The target is molybdenum cofactor biosynthesis protein B. Its site is a mostly helical surface bordered by loops, where nonpolar side chains lie among charged ones, and the binder is a 64-residue minibinder with two helices.

Target sequence: MGGGPSLTPAETPHGSAAPGLEAHRREATSQVATAVLTVSDTRTLETDRGGALAAELLSGAGHPIAWRRIVRDEPGEIGAAVEAALLDPAVRAVVVTGGTGVAPRDVTPESVEPLLERIVPGFGELFRALSYEEIGSAAILSRALAGLSRGKVVFVVPGSTGAVRLALERLVLPELGHLAAEAVKTR

Starting binder: MTIEEKQAKAEAFFQELVAETRAKLIAEGYSEEEREAILQYMRDVFDEHQKEVTAKLEAEEAAQ

Folding the sequences together gives this model.
Amino acid sequence: MGGGPSLTPAETPHGSAAPGLEAHRREATSQVATAVLTVSDTRTLETDRGGALAAELLSGAGHPIAWRRIVRDEPGEIGAAVEAALLDPAVRAVVVTGGTGVAPRDVTPESVEPLLERIVPGFGELFRALSYEEIGSAAILSRALAGLSRGKVVFVVPGSTGAVRLALERLVLPELGHLAAEAVKTR
Amino acid sequence: MTIEEKQAKAEAFFQELVAETRAKLIAEGYSEEEREAILQYMRDVFDEHQKEVTAKLEAEEAAQ
């Protein structure tokens, strides 16, 4: 589990149960059913290596995959799919991959951010800082974000397999259980 | 470029992103305590990642 302070604003530590009970509660929610949504004009479920890798990493860490879907780089399709995941009682988290560059059709961050009730500050900046070693200053062109909505957590990350692995291994998986627990508190 | 030079460039890039994050947190009304906690979390994650990167580069250098 990722240590240290959360990227979310600190919650008042009020009414905390004994440490053992609190740890058991976090372990019970450590299986966070996650939807994986790929944004691509060209990929299918068979060719979408980034989405497949995201699902593999999530399930390998013990998180059930609620579903995998692909939508085109269209704001309406992206927004509708994320909103469907937010309303789906089987889904506790959403990983959206693709459409995060600066090209005109890279509209995923703009399509998802309005659906978020609270932004996890620093997520995108940290992702870019971590990616610097692989892609140098081009990292400034890569967008990522995380946020909370309707009791659930949403991540938006770039679609390449390198970016998916980096984001999930260093940022998403270490914090997923904690952020999912925080999201329920903000409903 | 030496390992040390790569580390320095990555740190400089990280510091630019920290400054950007701090400015956003100030504009959004986060308290100084909240801002420093968030920035420290970023530092901790970055440092752990850089430790792994450095170990990989050192292993590659030793294999040449």

Every structure and outcome here is computed, and no affinity has been measured. Changes are always in the binder, and each design is compared with the parent sequence, meaning the best one so far.

Problem: Is predicted binding preserved in the F13L design?

Solution: No, it is greatly reduced. Binder Phe13, in the first helix, rests against target Arg128, Ala129, Tyr132 and Ala139, whereas the leucine design cannot be placed reliably. The ring probably fills space that leucine cannot.

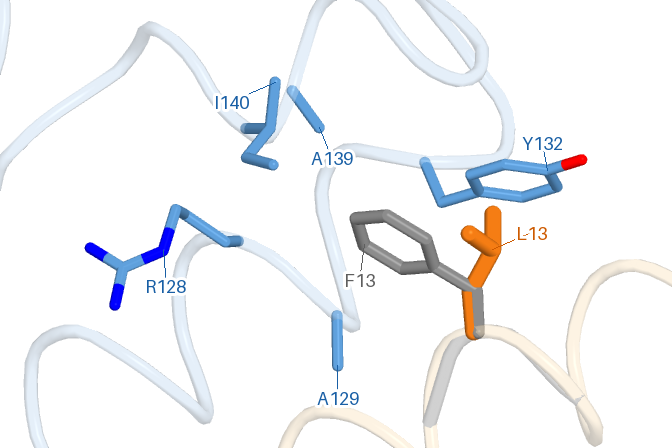
F13L laid onto the parent pose near target Arg128, Ala129 and Tyr132, with the old side chain gray, the new one orange and target residues blue. Throughout, dashed lines are the polar contacts of just the one model drawn; the text goes by what most predictions agree on, which may be fewer bonds.

Problem: Is the design with F14I, L17K, T21L and Q50N predicted to bind more tightly or more loosely?

Solution: More loosely. In the first helix, binder Leu17 lies against target Glu125, Arg128 and Ala129. Lysine gives up that packing and brings a positive charge near Arg128, a plausible cost, though the four changes are not separated. The other three positions keep their packing partners, but binder Asn50 lacks glutamine's hydrogen bond to target Glu133.

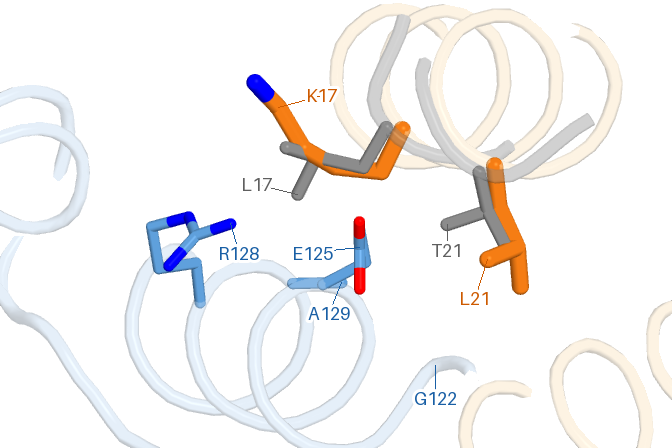
L17K and T21L beside target Gly122, Glu125, Arg128 and Ala129.

Problem: Quick check on Q50S: gain, loss or wash?

Solution: A large predicted gain, and this becomes the parent sequence. Serine, in the second helix, keeps the hydrogen bond to target Glu133 with less bulk. That may let the surfaces settle closer: binder Ala10 and Phe46 now reach Glu133, and binder His49 trades a hydrogen bond to the target Leu130 backbone for one to Glu134.

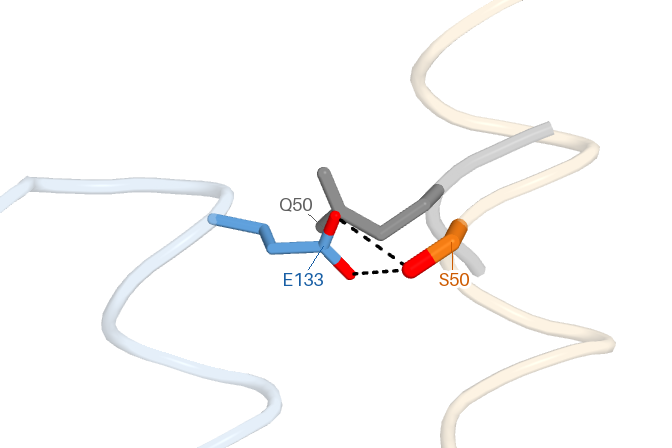
Q50S beside target Glu133.

Problem: Do L17F, E20D and E52N together raise predicted affinity?

Solution: No, they reduce it sharply, leaving no dependable model of the complex. In the parent sequence, binder Glu20 and Glu52 form salt bridges with target Arg128 and Arg170, respectively. Disturbing these, or crowding a ring into the place of binder Leu17, could be responsible.

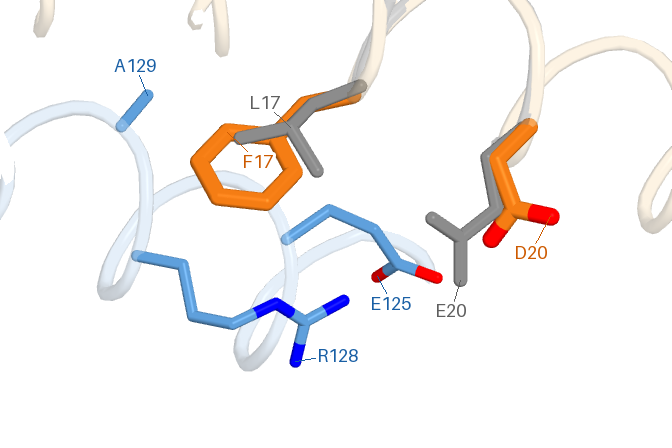
L17F and E20D laid onto the parent pose near target Glu125, Arg128 and Ala129.

Problem: True or false: M42L weakens predicted binding.

Solution: True, and by a lot. Binder Met42, in the second helix, touches target Leu126. Leucine keeps that contact and adds target Gly122, while binder His49 loses a hydrogen bond to target Arg170. A branched side chain may fit less well than flexible methionine, but the contacts hardly explain so large a drop.

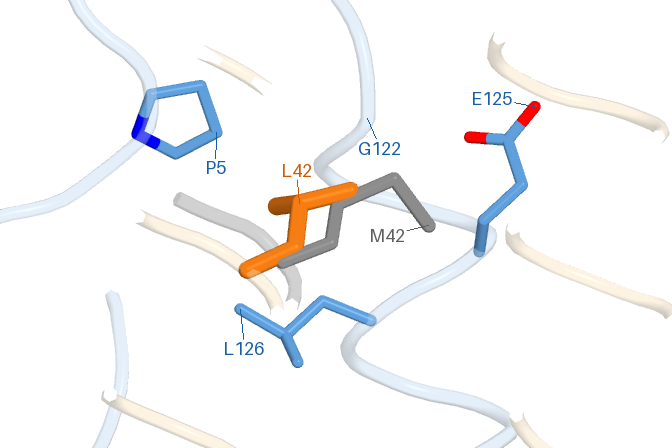
M42L near target Gly122, Glu125 and Leu126.

Problem: Do K9L, L17S, E32M and M42Y strengthen binding?

Solution: No, modelled binding gets much weaker. Binder Ser17 and Tyr42 form hydrogen bonds to the target backbone at Glu125 and Pro121, respectively. However, the binder shifts, position 17 leaves target Arg128 and Ala129, and binder Glu20 loses its salt bridge. The new bonds apparently cannot make up the difference.

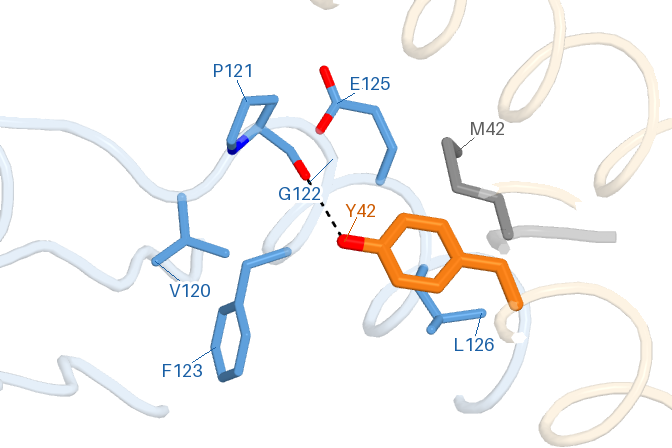
M42Y near target Pro121, Gly122 and Leu126.

Problem: Is predicted binding preserved with L17M, L25E and V53A?

Solution: Yes, essentially preserved, and the parent sequence stays. Methionine covers the same target residues as binder Leu17. Binder Glu25 only grazes target Pro121, and binder Ala53 lets go of target Glu133, suggesting that these outer contacts are dispensable or offset here.

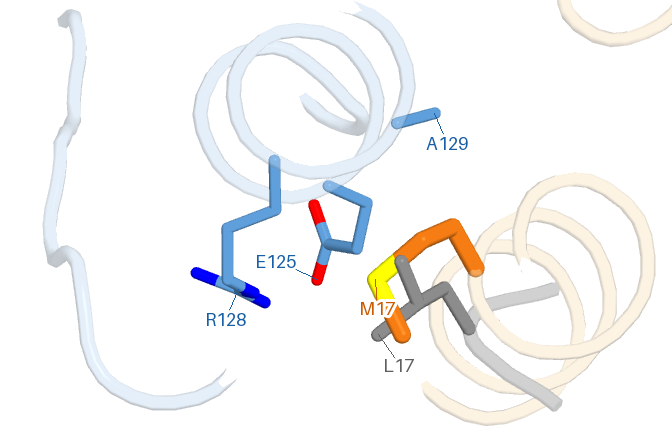
L17M against target Glu125, Arg128 and Ala129.

Problem: Do Y30F, E34K, E36H and F46H make a tighter or a looser binder?

Solution: Much looser, by prediction. Binder Phe46, in the second helix, meets target Ala129 and Glu133, while histidine meets Ala129 and Leu130. The binder moves, and its His49 stops packing against target Arg170. A polar ring may suit this largely nonpolar patch poorly, although the other changes could contribute.

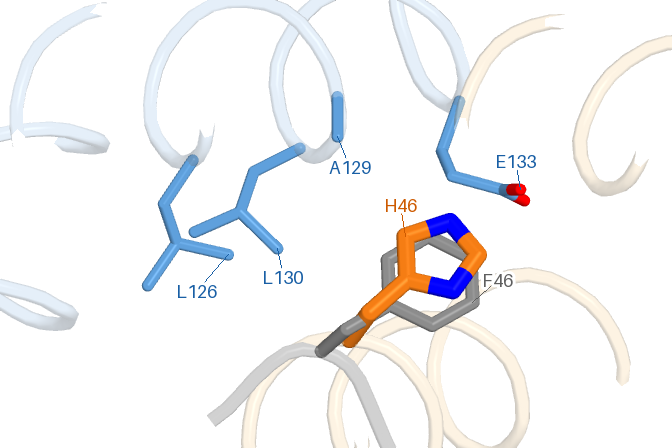
F46H among target Leu126, Ala129, Leu130 and Glu133.

Problem: T21E, E33Q, Y41F and E48R: gain, loss or wash?

Solution: A large predicted loss, with no trustworthy bound arrangement. Phenylalanine lacks the hydroxyl through which binder Tyr41 can bond to target Glu175. Binder Glu21 and Arg48 would also face like charges at target Glu125 and Arg170, respectively. Any of these might hurt.

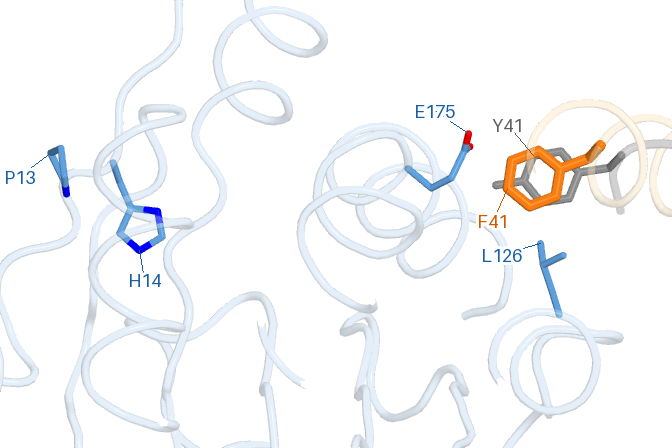
Y41F near target Pro13, His14, Leu126 and Glu175.

Problem: Is L17M with T21V and D44N a gain-of-affinity combination?

Solution: Yes, predicted affinity improves, and all three changes enter the parent sequence. Binder Val21 keeps threonine's contact with target Glu125 and adds Gly122, while binder Phe46 gains target Leu130. Binder Met17 holds target Glu125 and Ala129 but not Arg128, and binder Asn44 has no lasting contact. Replacing threonine's hydroxyl with a methyl may improve the fit, but T21V is not tested alone.

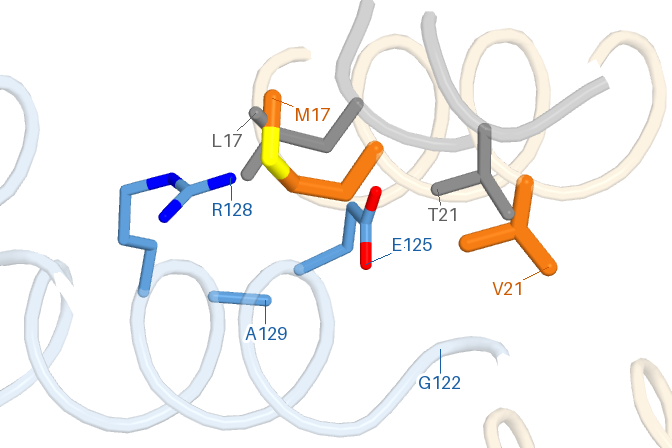
L17M and T21V beside target Gly122, Glu125, Arg128 and Ala129.

Problem: True or false: L25F, Y30F, I38L and V53L together weaken predicted binding.

Solution: True, severely. Both new rings lie against target Pro121, yet binder Ala10, Phe14 and Val21 lose their respective contacts with target Tyr132, Ala129 and Gly122. Extra bulk at the edges may be lifting the first helix away.

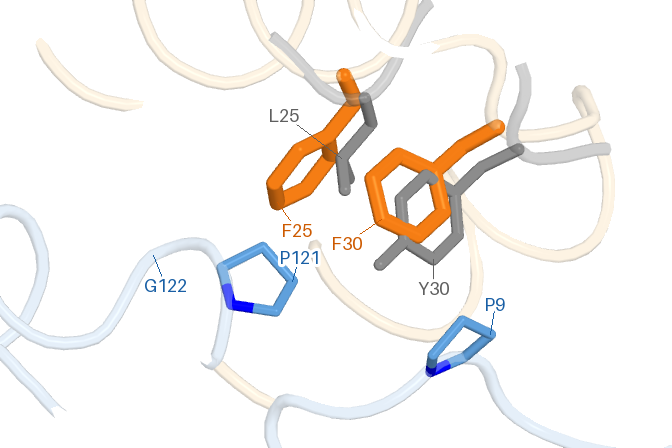
Y30F and L25F near target Pro9, Pro121 and Gly122.

Problem: Do A10Y, M17L, H49Y and S50Y strengthen binding?

Solution: No, it is predicted to be far weaker, and no convincing complex emerges. The small binder residues Ala10 and Ser50 both meet target Glu133, and binder His49 forms hydrogen bonds with target Glu134 and Arg170. Three tyrosines probably overcrowd this region.

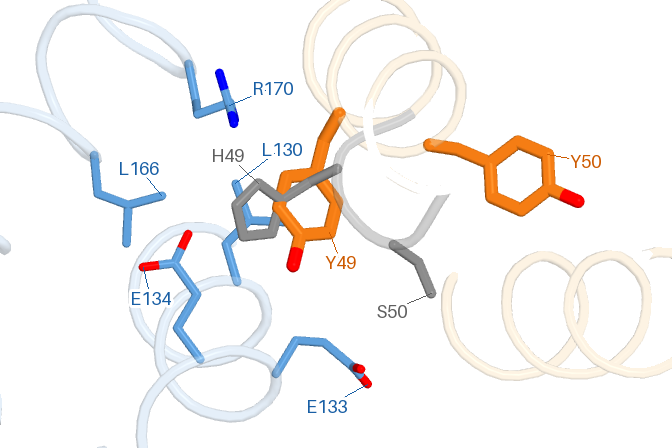
H49Y and S50Y near target Glu133, Glu134 and Arg170.

Problem: Is predicted binding preserved with I38H, F46H and H49Y?

Solution: No, it is reduced. Binder His38 gains a hydrogen bond to the target Pro121 backbone, and binder His46 gains one to target Glu133. Binder Tyr49 retains histidine's packing partners but drops its bond to target Arg170. That loss, or the added polarity at position 46, may outweigh the gains.

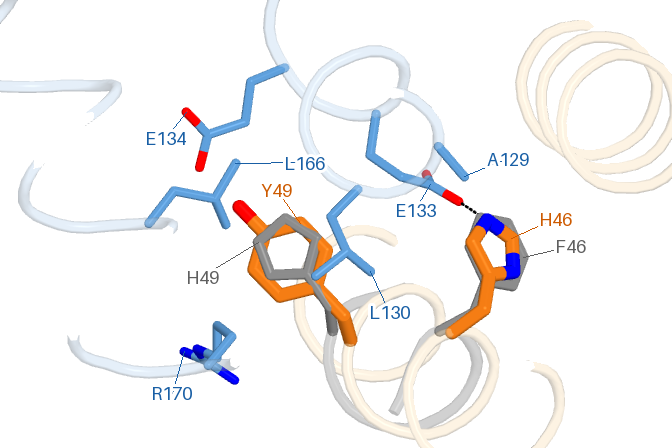
H49Y and F46H near target Leu130, Glu133, Glu134 and Arg170.

Problem: With F13I, A37L and V45E, is binding expected to be tighter or looser?

Solution: Far looser, and the binder's placement becomes uncertain. The design removes the ring of binder Phe13, as F13L does, and puts a charge where binder Val45 nestles against target Leu126 and Leu130. Both changes plausibly damage the nonpolar center of the interface.

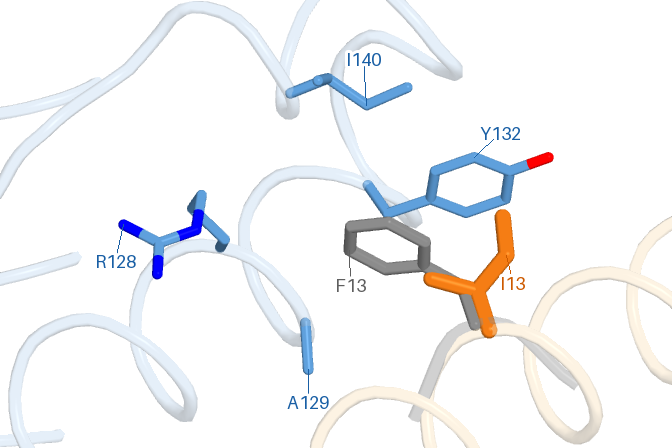
F13I laid onto the parent pose near target Arg128, Ala129, Tyr132 and Ile140.

Problem: S50Y on its own: gain, loss or wash?

Solution: A large predicted loss. Binder Ser50 forms hydrogen bonds with target Glu133, and the tyrosine design finds no reliable fit. Since serine also outperforms glutamine, this position seems to have little room for bulk.

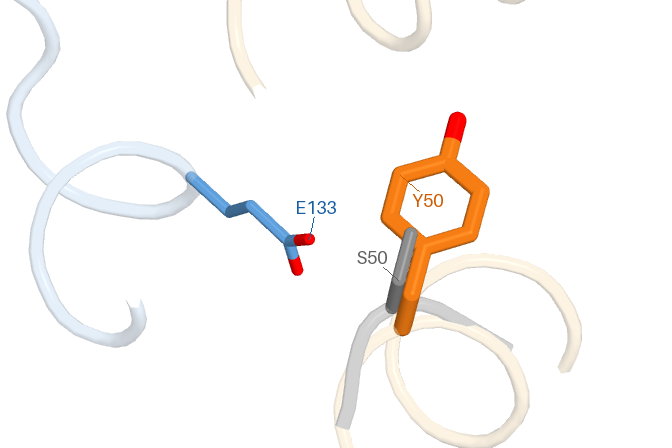
S50Y beside target Glu133.

Problem: Do E4P, E20K, E36Q and I38R bring a gain in affinity?

Solution: Yes, computed affinity improves, and all four changes are kept. Binder Ile38, in the second helix, only brushes target Pro121. Arginine bonds to the target backbone at Leu7 and Pro121 and forms a salt bridge with Glu175. E20K removes a like charge near target Glu125, while binder Pro4 and Gln36 make no persistent contact. The binder shifts, bringing its Tyr30 against target Gly3, Gly4 and Leu7. Better charge pairing is a likely reason, though no single change is isolated.

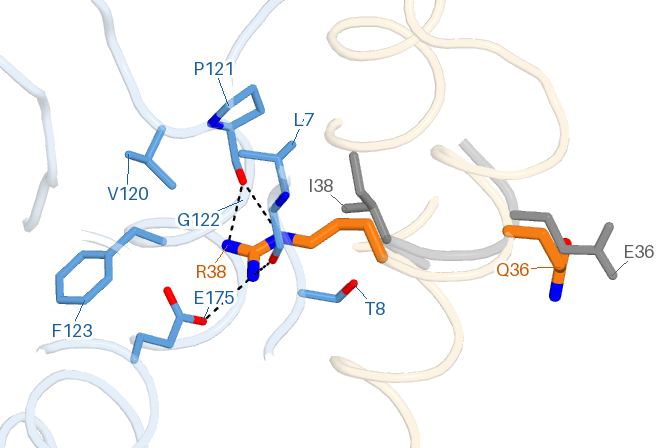
I38R and E36Q with target Leu7, Pro121 and Glu175.

This last design is the best overall and is predicted to bind far better than the start. It carries E4P, L17M, E20K, T21V, E36Q, I38R, D44N and Q50S.

Final binder: MTIPEKQAKAEAFFQEMVAKVRAKLIAEGYSEEERQARLQYMRNVFDEHSKEVTAKLEAEEAAQ

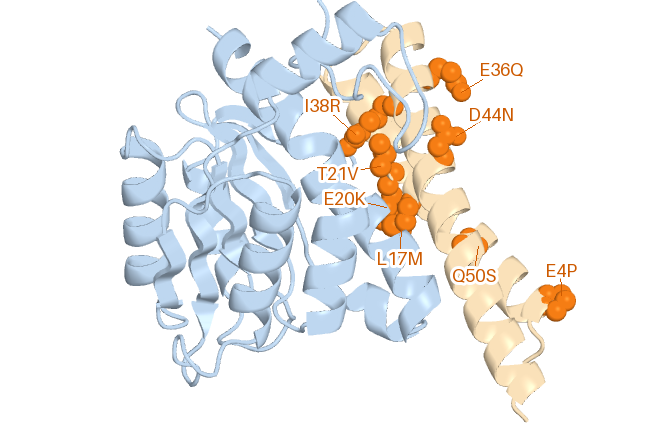
The final complex, with the target pale blue, the binder pale orange and side chains that differ from the start as orange spheres.

The predictions favor a nonpolar core over target Leu126, Ala129, Leu130 and Tyr132. The binder supplies it with aromatic Phe13 and flexible Met42, each supported by a single change, along with Phe14, Val45 and Phe46. Facing target Glu125, the preferred designs have leucine or methionine at binder position 17, valine at 21 and a salt bridge from Lys24.

Around that core, the predictions favor well-matched polar groups, most clearly a small serine at binder position 50 beside target Glu133. Evidence from combined changes also supports binder His49 between target Glu134 and Arg170, binder Glu52 paired with Arg170, and binder Arg38 and Tyr41 at target Glu175. The predictions disfavor losing the ring at binder position 13, leucine at 42 and bulk at 50. With less certainty, they also disfavor polar side chains in the core and like charges facing across the interface.